User: How can a small helical binder grip a site where exposed loop backbone and nonpolar side chains lie among charges of both signs? The target is a cupin type-2 domain-containing protein, and the binder is a 67-residue minibinder.

Target sequence: MSKNDAPANDSVTFAVSHPDPADFKRDGLRPFFEYRDLGIRAATAGKANAHVIRARPGEPSHGGWHRHALDFQMVYVLKGWVKFAYEGVGEVLLQAGSCVHQPPGIRHVEIAHSDDLEMLEITLPADFPTEGAEAPAGD

Starting binder: SREFEEALQIAVDELGEDGKFAVLEEFVYSDEEGRRRLVAERYGKLSPEELERVYRAFEEILRRYNV

In silico complex, binder last:
């Protein structure tokens, strides 16, 4: 069956991604992060996305609160640490091996990270709106 | 994708990485009309086709690449 003969159903494929430092690109939202695409968006025809995010050494965090209109988002820390703040929760420190599930629409901000941070982010669907948000009130 | 990467290269070629990120930071906090105006003003030397490609690439970043 050719890759384009299927009726209007999504086409999913087998994929593997091996680590290669040259795959990290500055093509995401933050100047202090680089992103390695894992091929998941293409392989799942947009049902999911995944990338590894790493810090650029010596680049401090900055930016404002934001939120995502998505169904599922998790971050798993592979190396180093990252501190986020979440509406209704406060500050959360994630270290290597830590995982956070970020509920749909939760306002959050990245506060700080280690120079050696690497983390896996998984989202469903692969395309979702991100909007800037005001910091939540303290109470 | 190749189209996304090429569009980002257009943005980088015009204003540099730092310039691209400065525009992108403002882009996050703008509404849709403001986003189009921002790109048109900051990338004012680009052709209309190139402006649309840069605009779509920035929208793609907001939909796909975040923490």
């Amino acid at each position: 069956m050719s890759k384009n003969d299927a009726p209007a159903n999504d086409s999913v494929t087998f994929a593997v991604s091996h680590p290669d430092p040259a795959d990290f690109k500055r093509d995401g939202l933050r100047p202090f992060f680089e992103y390695r695409d894992l091929g998941i968006r293409a392989a799942t025809a947009g049902k999911a996305n995944a990338h590894v995010i790493r810090a650029r050494p010596g680049e401090p965090s900055h930016g404002g609160w934001h939120r995502h209109a998505l169904d599922f988002q998790m971050v798993y820390v592979l190396k180093g640490w990252v501190k986020f703040a979440y509406e209704g929760v406060g500050e959360v420190l994630l270290q290597a091996g830590s995982c956070v599930h970020q509920p749909p629409g939760i306002r959050h901000v990245e506060i700080a990270h280690s120079d050696d941070l690497e983390m896996l982010e998984i989202t469903l669907p692969a395309d979702f709106p991100t909007e800037g948000a005001e910091a939540p009130a303290g109470d | 994708s190749r189209e996304f990467e090429e569009a980002l290269q257009i943005a980088v070629d015009e204003l540099g990485e730092d310039g691209k990120f400065a525009v992108l930071e403002e882009f996050v906090y703008s509404d849709e009309e403001g986003r189009r105006r921002l790109v048109a003003e900051r990338y004012g030397k680009l052709s209309p086709e190139e402006l649309e490609r840069v605009y779509r690439a920035f929208e793609e970043i907001l939909r796909r690449y975040n923490v």

Reply: It has to cover nonpolar surface while giving buried polar groups partners. All structures and outcomes here are computed, and none of these binders has been made or measured. At the start, binder helices 1, 2 and 4 meet the target loop from R26 to P31. The end of helix 4 runs along target D127 to T130, and the tail reaches the target's strands.

User: Should Y65K, in the binder's tail, be avoided?

Reply: No, it boosts predicted binding. The tyrosine rests against target G28, Y35 and H51. Lysine gives up H51 but forms a salt bridge with target D27, while its backbone hydrogen-bonds to L29 and Y35. Pairing with the acidic loop residue plausibly helps, and K65 is carried forward.

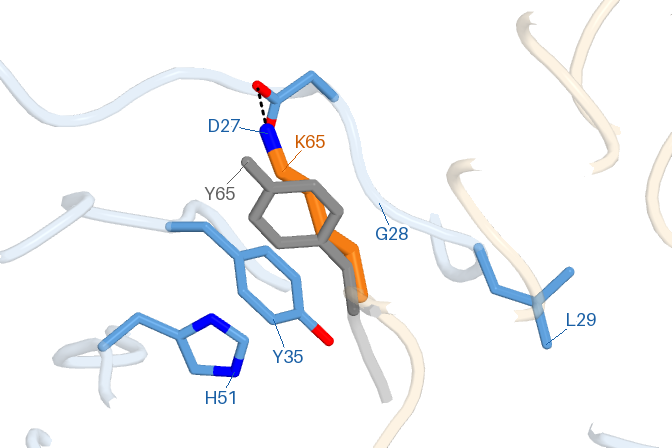
Y65K is shown with the old side chain gray, the new one orange, and target D27, G28, L29, Y35 and H51 blue. Here and below, any dashes link polar atoms that lie close in one sampled model; the discussion ignores those that don't recur across predictions.

User: True or false: relative to the best design so far, F21Y in helix 2 would favor binding.

Reply: True, according to the predictions. The ring stays against target L29, R30 and P31, and a hydrogen bond to the R26 backbone replaces packing on that residue. Binder E17 and K20 also pick up contacts with R26. Tyrosine seems to suit a nonpolar patch with a polar edge, and it stays.

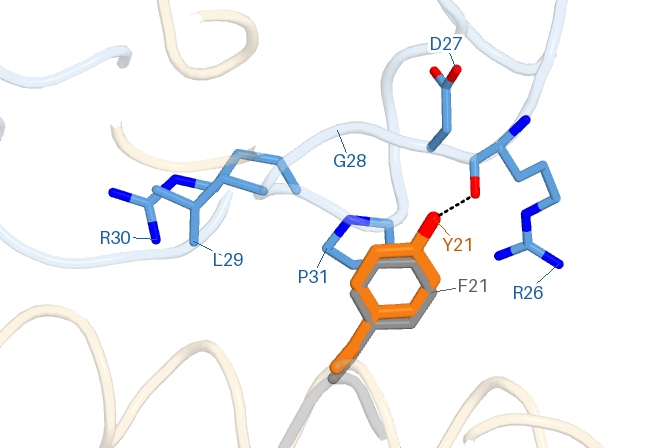
F21Y appears beside the target loop from R26 to P31.

User: What consequence do F27Y, L62V and R64S have together?

Reply: Predicted binding becomes stronger, so all three are kept. In the tail, R64 pairs with target D127 but lies near the like-charged R41. Serine loses that salt bridge and hydrogen-bonds to R41 instead. In helix 4, V62 keeps a backbone hydrogen bond to target T130 without leucine's packing, while binder position 27 in helix 2 has no lasting contact either way. Relief of repulsion is plausible, but no single replacement can take the credit.

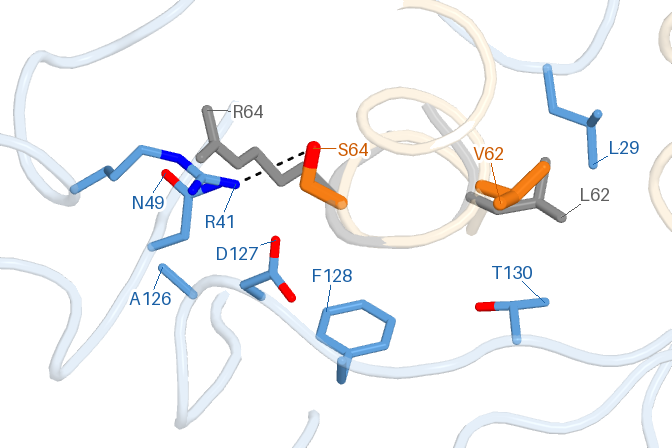
R64S and L62V are drawn with target residues including R41, D127 and T130.

User: Would Y21W with E25P, both in helix 2, likely compromise the binder's hold?

Reply: Yes, the predicted hold is far weaker, with no reliable bound arrangement. Tryptophan may be too bulky for tyrosine's place on the target loop. Binder E25 has no regular target partner, but proline there could disrupt the helix. Either or both may be responsible.

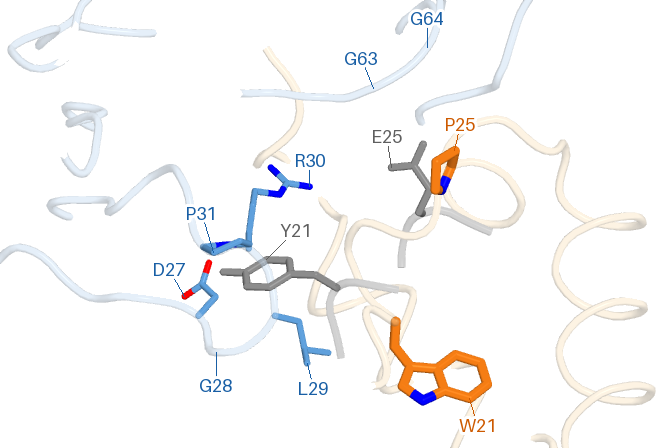
Y21W and E25P are shown with target D27 to P31, G63 and G64.

User: Should R63N, at the end of helix 4, be avoided?

Reply: Not necessarily; it is predicted to be neutral. Asparagine loses the salt bridge to target D127 and the contact with P129, but retains packing and a backbone-to-backbone hydrogen bond with F128. That suggests the backbone pairing matters more than the charge. The design keeps R63.

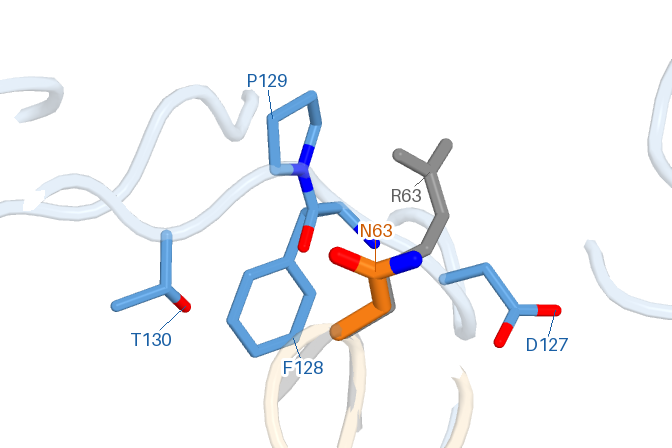
R63N appears alongside target D127, F128, P129 and T130.

User: True or false: I61E in helix 4 would favor binding.

Reply: False; it is expected to disfavor binding heavily. Isoleucine lies against target D27, G28 and L29, whereas this variant cannot be placed with confidence. Glutamate would probably remove nonpolar cover and put a negative charge beside D27.

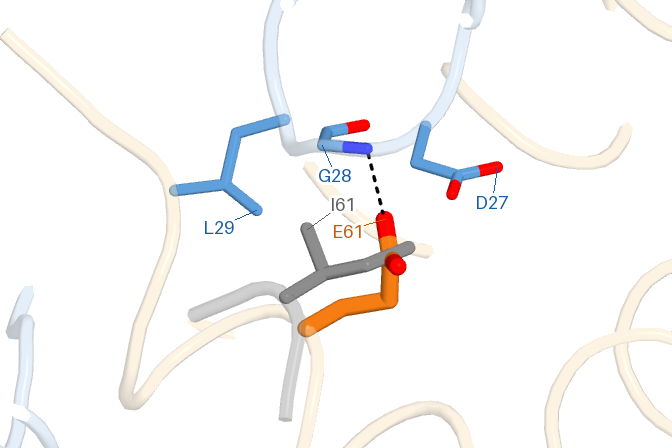
I61E is drawn with target D27, G28 and L29.

User: What does L24F, in helix 2, do to binding?

Reply: Computed binding becomes much weaker. Binder L24 touches target L29, and with phenylalanine no dependable complex emerges. The ring is also nonpolar, so its size or shape may be the trouble.

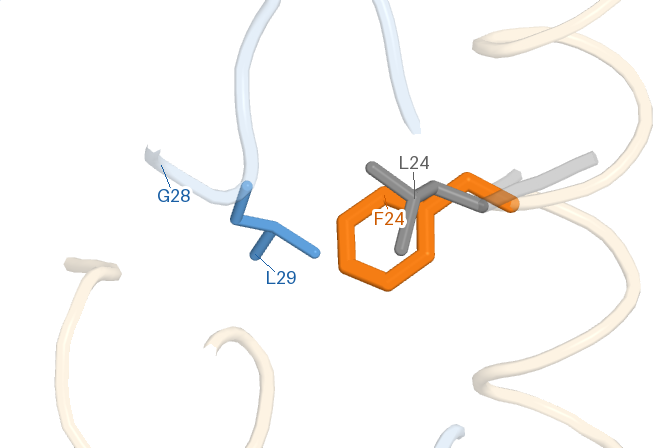
L24F is shown near target G28 and L29.

User: Would Y21I likely compromise the hold?

Reply: Yes, severely, in the predictions, and the binder's placement becomes uncertain. Isoleucine has neither tyrosine's flat face for target L29, R30 and P31 nor its hydroxyl for the R26 backbone, which may explain the loss.

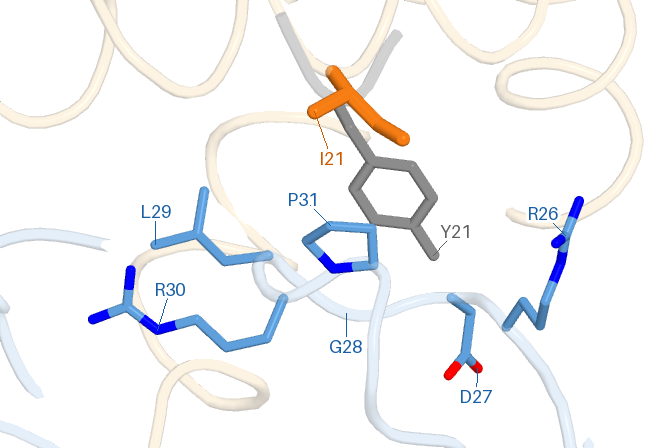
Y21I is drawn with target residues R26 through P31.

User: Should L24N be avoided?

Reply: Yes, predicted binding drops sharply, and no trustworthy binding geometry remains. A shorter, polar amide is presumably a poor substitute for leucine against target L29.

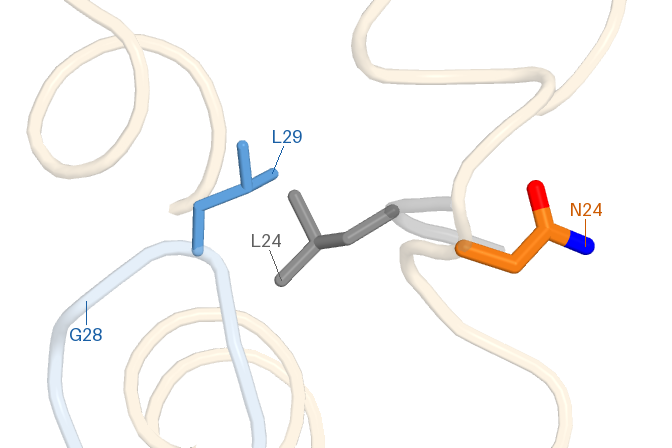
L24N is overlaid on the earlier design's pose, beside target G28 and L29.

User: True or false: E17N in helix 2, together with I61L, would favor binding.

Reply: False; modelled binding weakens. Binder position 17 still touches target R26, and position 61 still touches D27, G28 and L29. These contacts do not explain the decline, and neither replacement is isolated.

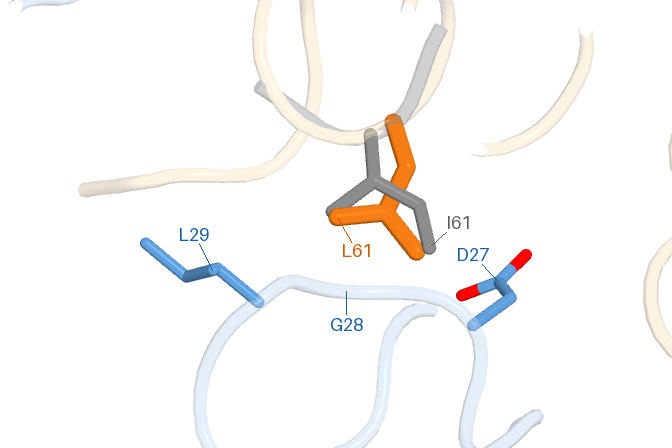
I61L appears next to target D27, G28 and L29.

User: What consequence does L24I have?

Reply: Binding is predicted to become far weaker, although isoleucine still meets target L29. No lost contact accounts for that. Taken with the phenylalanine and asparagine variants, it suggests that this helical position depends on leucine's particular shape.

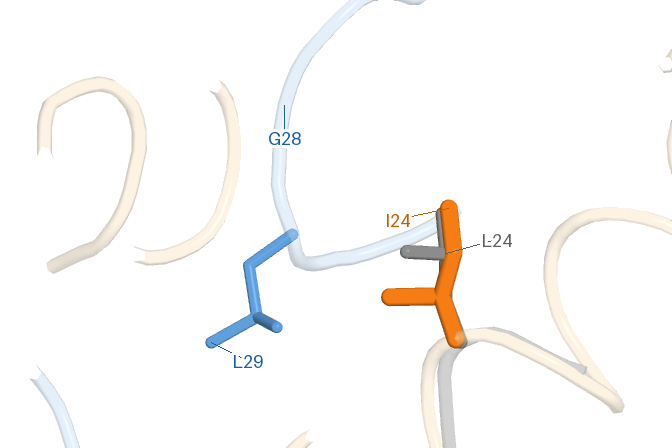
L24I is drawn beside target G28 and L29.

User: Would K20M, S64R and K65R together loosen the hold?

Reply: Yes, the expected loss is large. In helix 2, M20 lacks lysine's hydrogen bond to the target R26 backbone, and neighboring Y21 loses contact with target L29 and R30. Binder R64 regains the salt bridge to target D127 but again sits near R41. Binder R65 keeps the bridge to target D27 but loses Y35. Any of these could contribute.

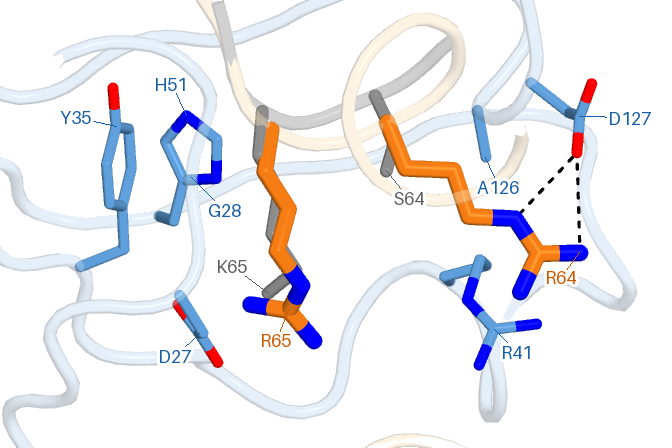
K65R and S64R are shown with target residues including D27, Y35, R41 and D127.

User: Should Y29H in helix 2, combined with S64R and K65R, be avoided?

Reply: Yes, computed binding drops. Histidine touches target G132 as tyrosine does. Once more, binder R64 brings positive charge near target R41, and binder R65 loses packing and a hydrogen bond with target Y35. The shared arginines are reasonable suspects, though neither variant separates them from its other replacement.

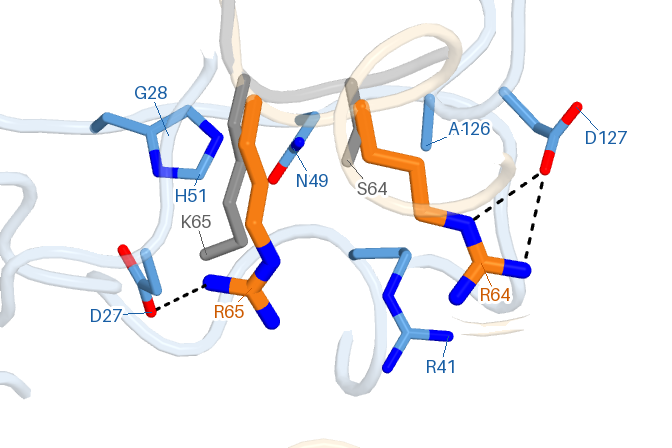
K65R and S64R appear among target residues including D27, R41, H51 and D127.

User: True or false: Y29E with V67A would favor binding.

Reply: True, predicted binding improves, and both join the best design so far. At the tail's tip, valine contacts target F33, I53, M119 and E121. Of these, alanine keeps only F33, and its backbone hydrogen-bonds to target R30 and Y35 rather than Y35, H66 and H108. Binder E29 only grazes target W65 and G132. The tail may settle more comfortably with a small tip, but the gain belongs to the pair.

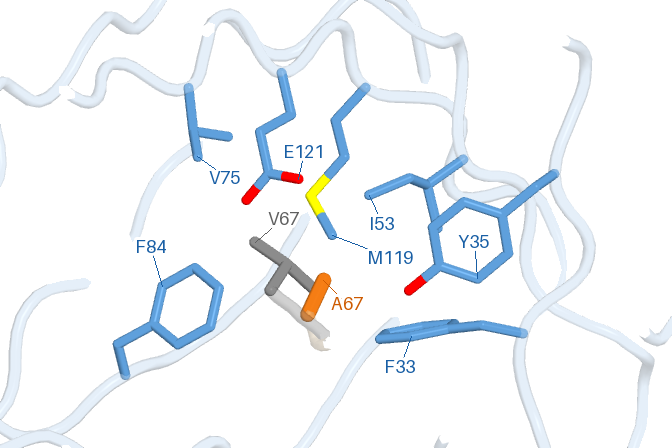
V67A is drawn with target residues including F33, Y35, I53, M119 and E121.

User: What does going back to phenylalanine, with Y21F, do now?

Reply: Modelled binding becomes weaker. Both rings cover target L29, R30 and P31, and phenylalanine also touches R26. Tyrosine's earlier hydrogen bond to R26 is no longer evident at this stage, so the contacts leave the preference unexplained, though it agrees with the F21Y result.

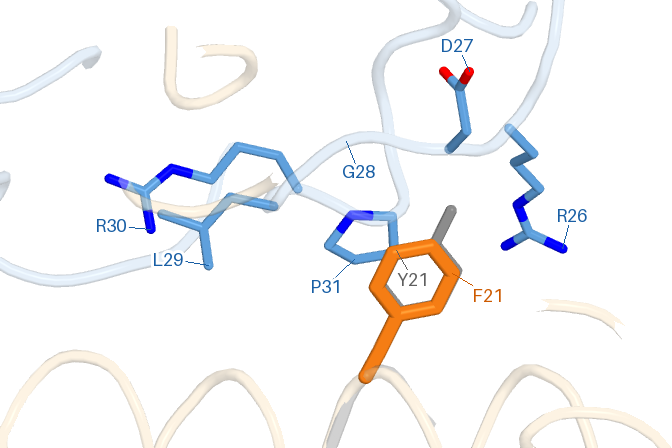
Y21F is shown against the target loop from R26 to P31.

User: Would A22K in helix 2 likely compromise the hold?

Reply: Yes, the predicted hold weakens. Neither residue makes a persistent target contact, so the interface offers no direct explanation. A long, charged side chain might disturb the binder's own packing.

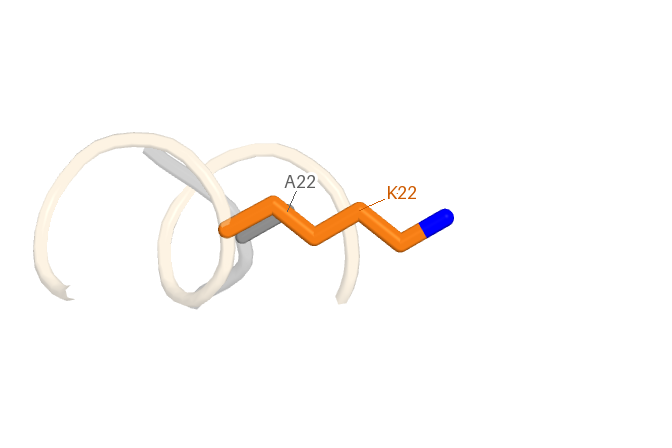
A22K is shown with no target residue close enough to draw.

User: Should S30L with R42A be avoided?

Reply: Not necessarily; computed binding is about the same. Binder position 30, in a loop, and position 42, in helix 3, have no consistent target partners before or after. Neither replacement is kept.

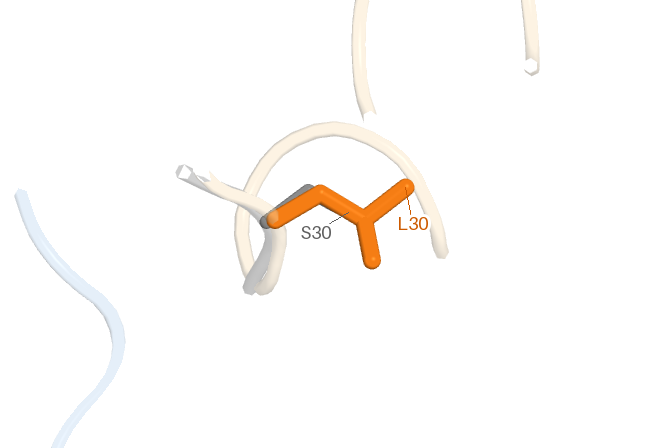
S30L appears without target residues, since none is near enough.

User: True or false: E29Q would favor binding.

Reply: False; predicted binding falls steeply. Glutamate only brushes target W65 and G132, whereas glutamine rests on G132, and binder A67 gains contact with target I53. The replacement removes a negative charge, but these contacts do not explain so large a loss.

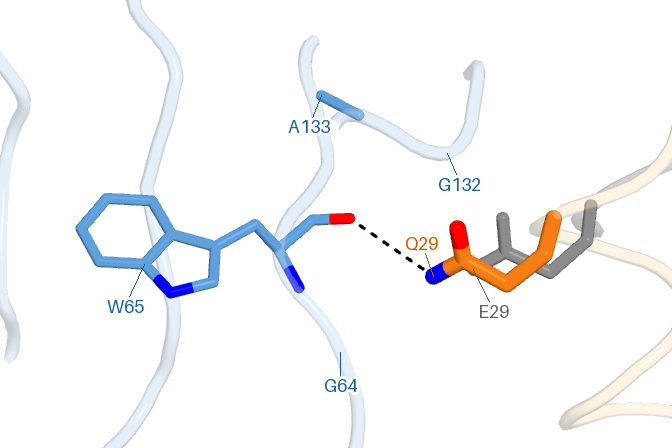
E29Q is drawn with target G64, W65, G132 and A133.

User: What consequence do L24K, R63F and K65T have together?

Reply: Expected binding becomes much weaker, with no credible docked position. Binder K24 would put a charge against target L29, while F63 and T65 cannot form the salt bridges to target D127 and D27. The other variants at position 24 make L24K a suspect, but the effects cannot be separated.

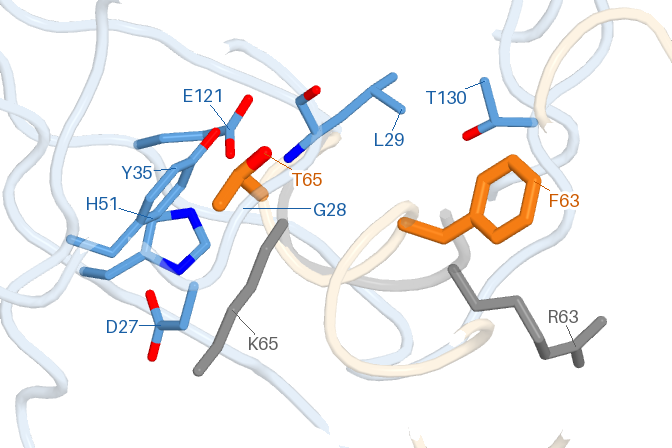
K65T and R63F are overlaid on the earlier design's pose, near target residues including D27, Y35 and T130.

User: Which design is best overall?

Reply: It carries F21Y, F27Y, Y29E, L62V, R64S, Y65K and V67A. It is predicted to bind far better than the start, with a confidently modelled interface.

Final binder: SREFEEALQIAVDELGEDGKYAVLEEYVESDEEGRRRLVAERYGKLSPEELERVYRAFEEIVRSKNA

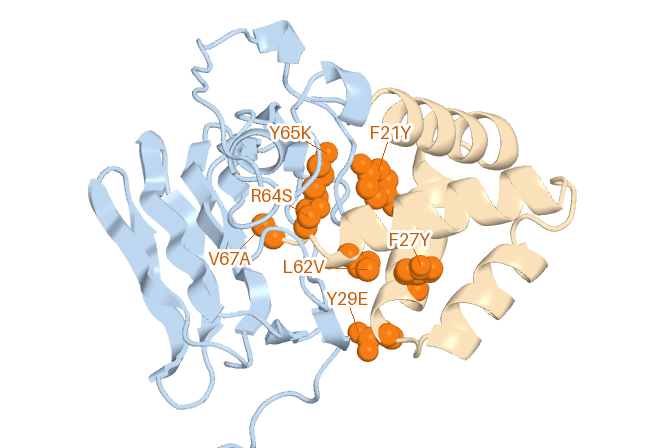
The whole final complex shows the target in pale blue and the binder in pale orange, with side chains that differ from the start as orange spheres.

User: What does this target want from a binder?

Reply: The predictions favor closely fitted nonpolar cover around target L29, supplied by the binder's tyrosine at 21, leucine at 24 and isoleucine at 61. They also favor lysine at 65, which pairs with target D27. Binder positions 62 and 63 hydrogen-bond to target T130 and F128 through their backbone, and 63 tolerates asparagine. Small residues at 64 and 67, serine and alanine, are supported only in combinations. Glutamate at 29 is preferred to glutamine, and alanine at 22 to lysine, for unclear reasons.

The predictions argue against an acid at 61, a nonaromatic residue such as isoleucine at 21 and, less certainly, arginines at 64 and 65. Above all, they disfavor changing binder L24, where even isoleucine is costly.